# Nanobody variants against a DUF3224 domain-containing protein

The starting design was a 120-residue nanobody that sat across strands and loops of a DUF3224 domain-containing protein. All structures and effects described here came from computation, not from laboratory measurement.

Target: MLGEQIGQEQGETTGIRVLSTDGGHPVMEASFQAAGTLLGVEVKDMGTYESVVRADGTLFGEGQGVSMAKDGETVTWHGSGVGRFDETGAIEWRGALFFETVAPTFARLTGIAGLFEFRVEENGKATAKLYEWK

Starting nanobody: QLQLVESGGGLVQAGGSMRLSCAASGTYYIVRMGWHRQAPGKQRELVARIAWKHITYDDSVKGRFTISRDNTKNTVYLQMNSLKVEDTAVYYCAALILSPESFSGYKLYWGQGTQVTVSS

Co-folded model of the target and the binder:
């Protein structure tokens, strides 16, 4: 079941690239930077994900990144999700993240699966919420 | 810039049929196309959409409306049968494309709309 919200971030897309065009189906890469909180701690986040539009018009994506607290403590994340375009042309992503860290502040994340909501607007603005799967 | 041109709207009696068409200009990579409608005082709502062969209908039109696409002409159609007074609305074509003008890589375009009026 979806647990409590354990993180939220706001940010923006910092780059878009095409990684592959095999079969005429572009694989798109996006990078982003964001800021917010993770387990109540202020963090800056940077990540890169790739996505492909599937036959039904939804997206499948995979990505990774790093969340960094001001004291230098860090946690890496990786995961995948599915995206759907809404009526404004924004992409609404849902998926799972998994974490690795040696930082004491973030240590409990290594034992959980995170469930994320991630929204990317046509103007590149991005917002995210992270929940613990209980 | 992508241009979407709807045609086929007008006045029809309840129980009748009408076919809408929407042609997309240019040679864009089109992720999906579809139809939405907006009745007076209502929000714009999905009617039907198609991405390659995957089709979605709003429940209110299932069994009465059929969406189809002619990829050789970049055109989407909406066949509307057994029309009801509550189907009265402006019908908008929508297309979602891969676009260099979008910071997400994708952009949603709308047509100008075509009026469909179903009289009792």
């Amino acid at each position: 079941m979806l647990g409590e919200q354990i993180g939220q971030e706001q940010g923006e897309t910092t780059g878009i690239r095409v990684l592959s065009t095999d079969g005429g189906h572009p694989v798109m890469e996006a990078s982003f930077q964001a800021a917010g909180t993770l387990l109540g701690v202020e963090v800056k986040d940077m990540g890169t994900y790739e996505s492909v539009v599937r036959a039904d018009g939804t997206l499948f994506g995979e990505g990774q990144g790093v969340s960094m607290a001001k004291d230098g403590e860090t946690v890496t994340w990786h995961g995948s999700g599915v995206g759907r375009f809404d009526e404004t042309g924004a992409i609404e992503w849902r998926g799972a993240l998994f974490f690795e860290t040696v930082a004491p502040t973030f240590a409990r994340l290594t034992g959980i699966a995170g469930l994320f909501e991630f929204r990317v607007e046509e103007n590149g603005k991005a917002t995210a919420k992270l929940y613990e799967w209980k | 810039q992508l241009q979407l041109v709807e045609s086929g709207g007008g006045l029809v009696q309840a129980g009748g049929s009408m076919r809408l068409s929407c042609a997309a200009s240019g040679t864009y990579y089109i992720v999906r196309m579809g139809w939405h409608r907006q009745a007076p005082g209502k929000q714009r709502e999905l009617v039907a959409r198609i991405a390659w062969k995957h089709i979605t209908y709003d429940d209110s039109v299932k069994g009465r409306f059929t969406i189809s696409r002619d990829n050789t002409k970049n055109t989407v159609y909406l066949q509307m049968n057994s029309l009801k007074v509550e189907d009265t609305a402006v019908y908008y074509c929508a297309a979602l494309i891969l676009s260099p003008e979008s910071f997400s890589g994708y952009k949603l375009y709308w047509g100008q709309g075509t009026q469909v009026t179903v009289s009792s």

Numbering is sequential along each chain, and residues belong to the nanobody unless marked as the target's. In CDR1, Y29 met target H25 and P26, while CDR2 lay against target A55 and D56. In CDR3, Y106 rested on a hydrophobic patch of target V53, L59, F85 and I91, and its neighbours formed hydrogen bonds and a salt bridge with target E122. Each mutant was built on and compared with the reference, the best design up to that point.

## K53->N + L96->I

K53 in CDR2 had no lasting contact, and L96 in CDR3 touched target F85. Predicted affinity was higher, and this mutant became the reference. N53 also lacked a steady partner, I96 stayed against target F85, and R32 and S102 lost hydrogen bonds, so the contacts did not explain the gain.

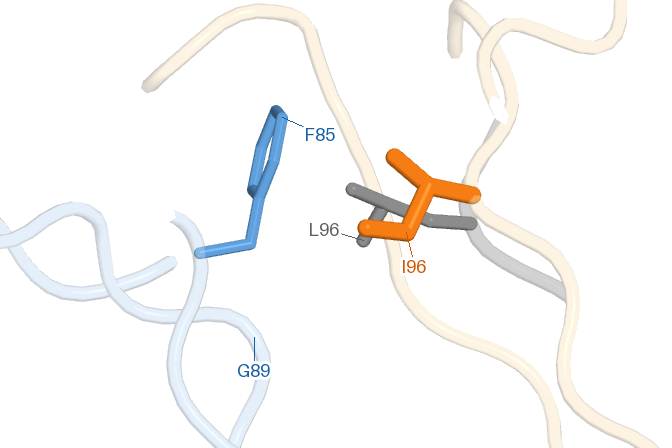
L96->I beside target F85 and G89, with the old side chain gray, the new one orange and target residues blue. Each close-up shows one of several predicted models, with close polar atoms joined by dashes; the text goes by what most predictions agree on, which may be fewer bonds.

## Y29->S + F103->N + S104->L

Y29 had hydrogen-bonded to target G24 and H25, F103 lay along target E122 to G124, and S104 only grazed the surface. Predicted affinity was about the same, and the reference stood. S29 disengaged, while N103 bonded to the backbone of target N123 and L104 reached target I91 and V120. These gains may have offset the missing tyrosine.

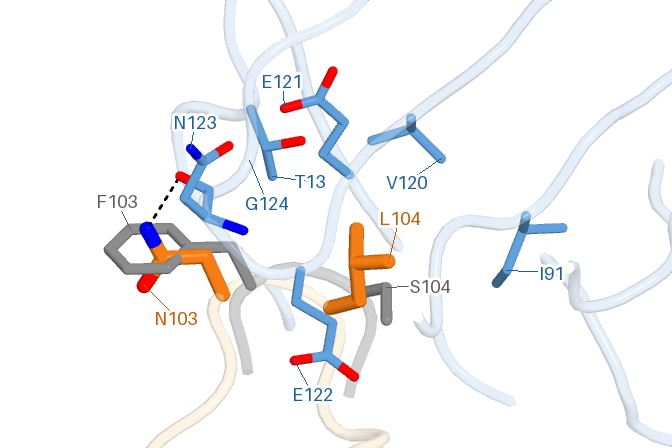
F103->N + S104->L with target I91 and V120 to G124.

## I96->L + F103->A

I96 had touched target F85, and F103 covered target N123 and G124. Together the substitutions were predicted to stabilize the complex, and both were carried forward. A103 kept the backbone hydrogen bond to target E122, and S102 and S104 regained theirs. A smaller residue at 103 may have let the loop settle.

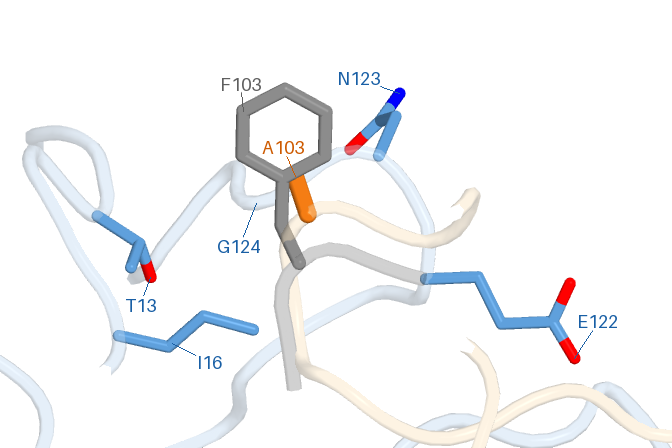
F103->A with target E122, N123 and G124.

## Y29->S + L96->F

Y29 had engaged target H25 and P26, and L96 met target F85. This pair was predicted to impair binding severely and was dropped. S29 lost contact, while F96 extended to target G89. Since Y29->S had been tolerated in other company, crowding by phenylalanine was a plausible contributor.

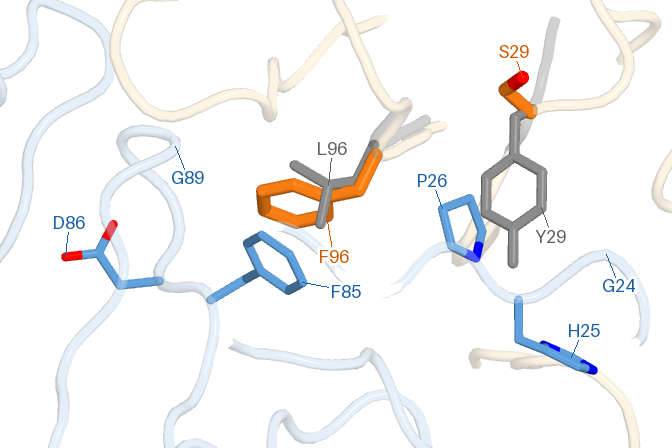
Y29->S + L96->F with target H25, P26, F85 and G89.

## V31->M + S104->V

V31 in CDR1 had rested on target V53, and S104 shared a backbone hydrogen bond with target E122. Predicted affinity was lower. M31 kept the same partner, but V104 traded that bond for contact with target V120, and Y29 lost its bond to target H25. Either larger side chain could have nudged the loops out of place.

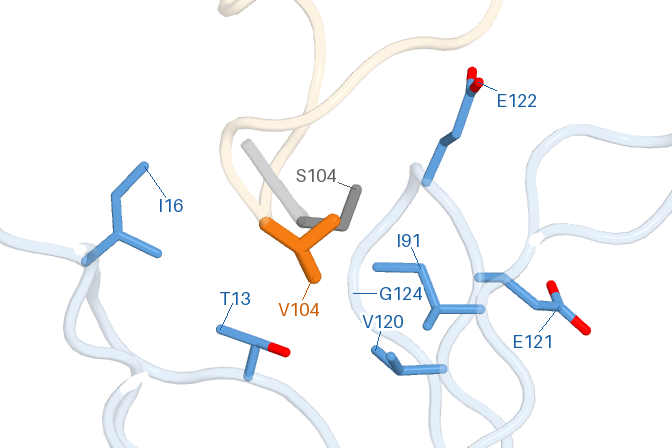
S104->V with target I91, V120 and E122.

## W52->G + A103->P

W52 in CDR2 had touched target H25, V53 and A55, while A103 bonded to target E122. Predicted affinity hardly moved, and neither substitution was kept. G52 only brushed target A55, and P103, lacking an amide hydrogen, lost the backbone bond. Neither the indole nor that bond appeared essential.

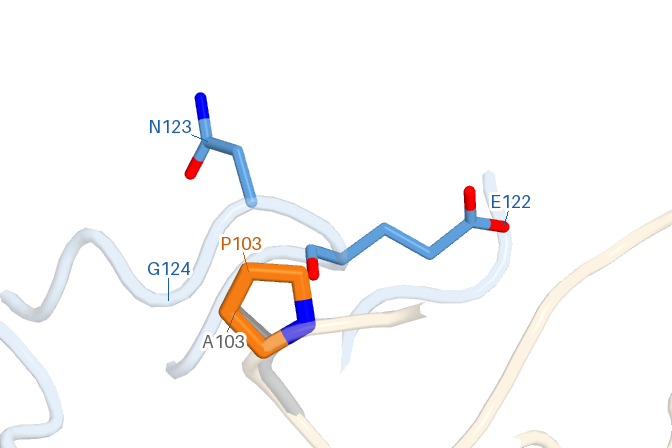
A103->P with target E122, N123 and G124.

## A51->F + S102->T

A51 had sat against target D56, and S102 bonded to the backbone of target E122. The mutant was predicted to destabilize the complex greatly. F51 lay on target V53 to A55, T102 lost the hydrogen bond, and the nanobody shifted, breaking CDR1 contacts. The ring probably did not fit the space alanine had occupied.

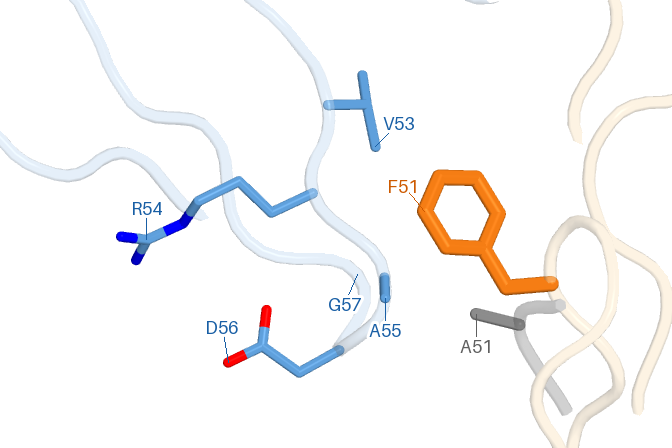
A51->F with target V53 to G57.

## Y29->K + S102->K

Y29 had hydrogen-bonded to target H25, and S102 to target E122. With lysine at both positions, predicted affinity fell. K29 found no steady partner, and K102 touched target E122 without forming a salt bridge. Added charge apparently could not replace the lost bonds.

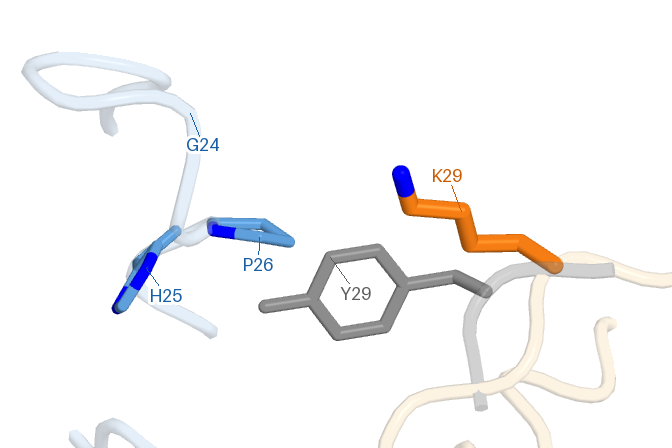
Y29->K with target G24, H25 and P26.

## H54->R + A103->P

H54 in CDR2 had leaned on target A55 and D56, and A103 bonded to target E122. Predicted binding was essentially unchanged, so the reference stayed. R54 formed a salt bridge with target D56, and CDR2 gained backbone bonds to target A55, while proline again removed the bond at 103. Exposed polar contacts may have added little because water competes for them.

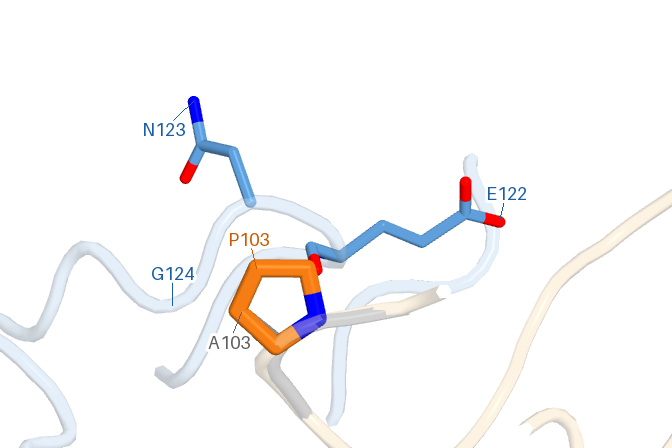
A103->P alongside target E122 to G124.

## G105->L + K107->N

In CDR3, G105 had skimmed target I16, and K107 lay against target E122. Predicted affinity was far lower, and the nanobody could not be placed reliably. Leucine may have strained the loop, or losing a positive charge near the glutamate may have mattered.

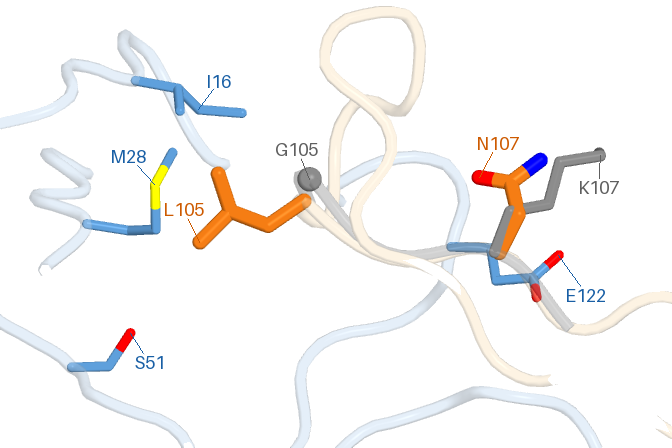
G105->L + K107->N with target I16, M28 and E122.

## L98->W + Y106->I

L98 had touched target M28, and Y106 covered the hydrophobic patch. These substitutions were predicted to impair binding heavily, leaving no dependable binding geometry. Isoleucine probably could not span the patch as the ring had, although tryptophan might also have been too large.

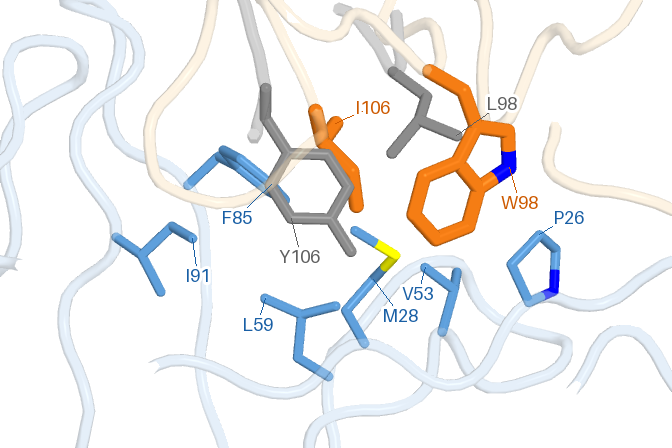
L98->W + Y106->I with target M28, V53, L59, F85 and I91.

## Y29->N + L96->F

Y29 had met target H25 and P26, with L96 against target F85. Strong destabilization of the complex was predicted, and the nanobody's position became uncertain. This again suggested crowding at 96, but phenylalanine was never tested there with Y29 intact.

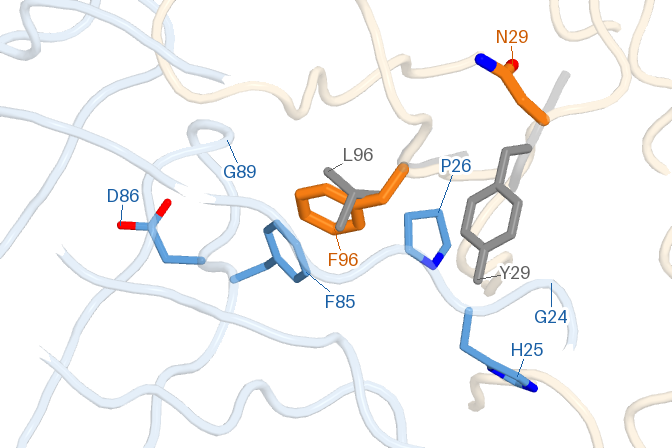
Y29->N + L96->F with target H25, P26 and F85.

## R32->H + L96->V + G105->S

R32 in CDR1 had only grazed target F85 and D86, L96 touched target F85, and G105 skimmed target I16. The combination was predicted to improve binding and became the reference. H32 and V31 met target G57, V96 kept its partner, and framework W110 reached target E87, although S104 lost its backbone bond. S105 remained peripheral. Smaller side chains at 32 and 96 may have allowed closer seating, but no substitution was tested alone.

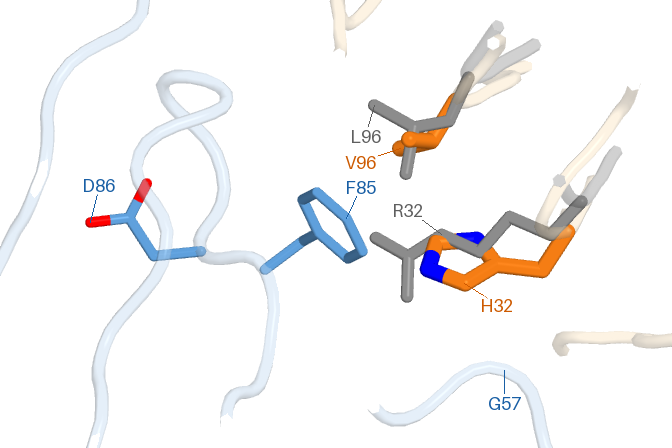
R32->H + L96->V with target G57, F85 and D86.

## A51->R + S104->A

A51 had contacted target D56, whereas S104 made only glancing contacts. Predicted affinity dropped sharply. R51 lay along target V53 to A55 instead of pairing with the aspartate, and A104 remained as loosely engaged as serine. As with phenylalanine, bulk at 51 was the likelier cause.

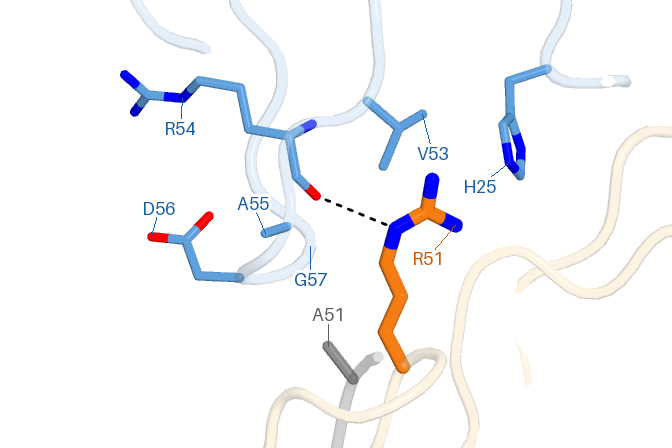
A51->R with target V53 to G57.

## W52->F + K107->P

In this reference, W52 only brushed target A55, and K107 formed a salt bridge with target E122. The mutant was predicted to destabilize the complex. F52 made fuller contact with target H25, V53 and A55, but P107 lost the bridge, and L108 and W110 left target E87. The losses around CDR3 probably outweighed the gains.

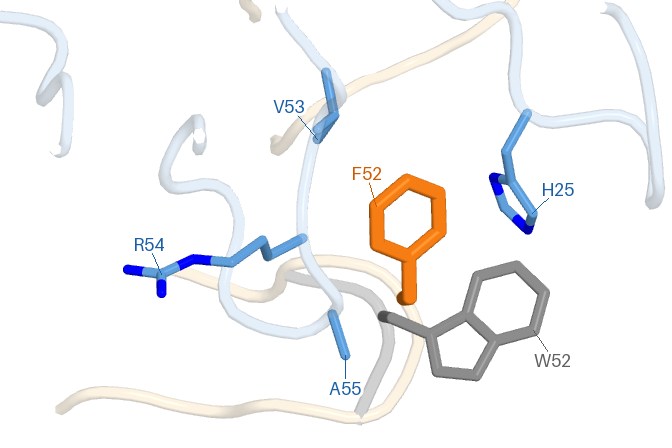
W52->F with target H25, V53 and A55.

## Y29->R + S105->P

Y29 had held target H25 and P26, while S105 lightly touched target I16 and M28. Predicted affinity was much lower. R29 scarcely reached target G24, and although P105 pressed closer to its neighbours, contacts with target D56 and G57 were lost at 31, 32 and 51. Losing the ring, stiffening CDR3 or both could have been responsible.

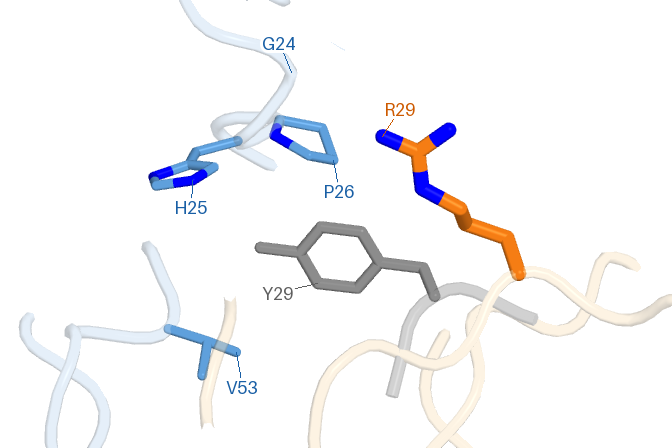
Y29->R with target G24, H25 and P26.

## S104->T + Y106->R

S104 had been marginal, while Y106 rested on target V53, L59 and F85. Binding was predicted to be badly impaired, and no trustworthy arrangement emerged. A charge on that hydrophobic patch was the likely problem, though threonine's share was unresolved.

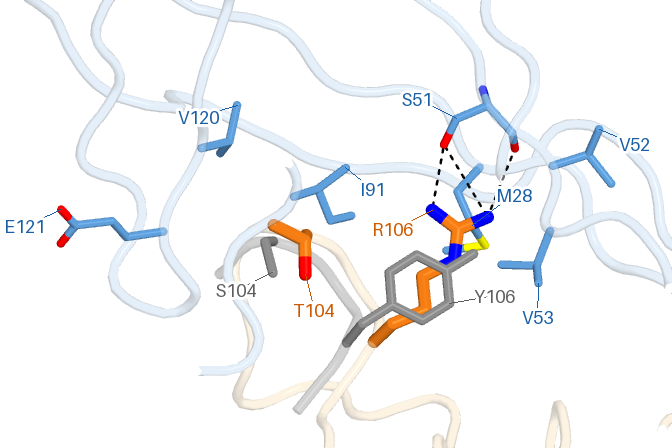
S104->T + Y106->R with target V53, I91 and V120.

## V31->Y + K107->Q

V31 had touched target V53 and G57, and K107 paired with target E122. The substitutions were predicted to destabilize the complex markedly. Y31 reached target H25 and P26, but the salt bridge vanished, as did the S102 hydrogen bond and the A51 contact. The ring may have unseated the loops while glutamine loosened the hold on the glutamate.

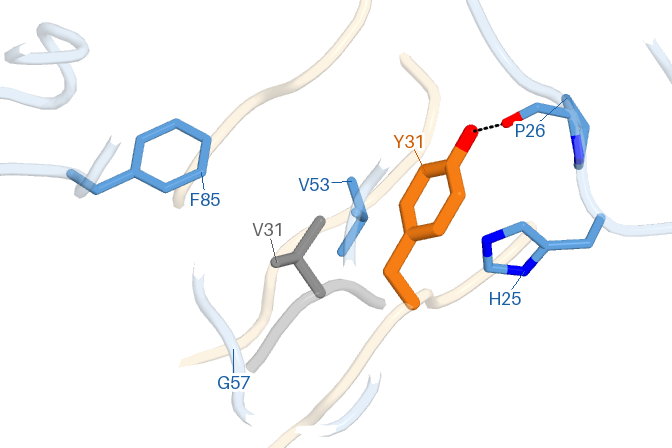
V31->Y with target H25, P26 and V53.

## R32->H + K53->N + L96->V + F103->A + G105->S

The best design of the series carried these substitutions relative to the start. Its predicted affinity was far higher, and its interface was modelled with moderate confidence.

Final nanobody: QLQLVESGGGLVQAGGSMRLSCAASGTYYIVHMGWHRQAPGKQRELVARIAWNHITYDDSVKGRFTISRDNTKNTVYLQMNSLKVEDTAVYYCAAVILSPESASSYKLYWGQGTQVTVSS

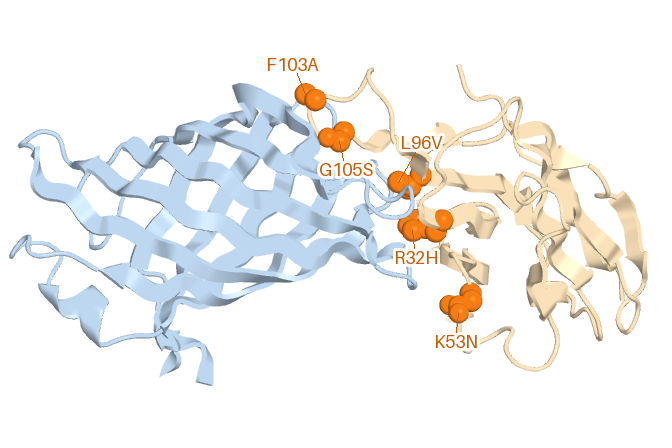
The final complex, with the target pale blue, the nanobody pale orange and side chains that differ from the start as orange spheres.

## What the target wants from a binder

The predictions favored tyrosine at 106 over target V53, L59 and F85, with an aliphatic residue at 96. Around target E122, they favored lysine at 107, serine at 102 and the backbone bond from L108. They also leaned toward tyrosine at 29 against target H25 and P26, valine at 31 and histidine at 32 near target G57, alanine at 51 and a small residue at 105. Positions 52, 54 and 103 appeared more forgiving.

Because substitutions always came in groups, these preferences remained inferences. The predictions argued against bulk at 31, 51, 96, 98 or 105, against removing the charge at 107, and against replacing the ring at 106 with a branched or charged side chain.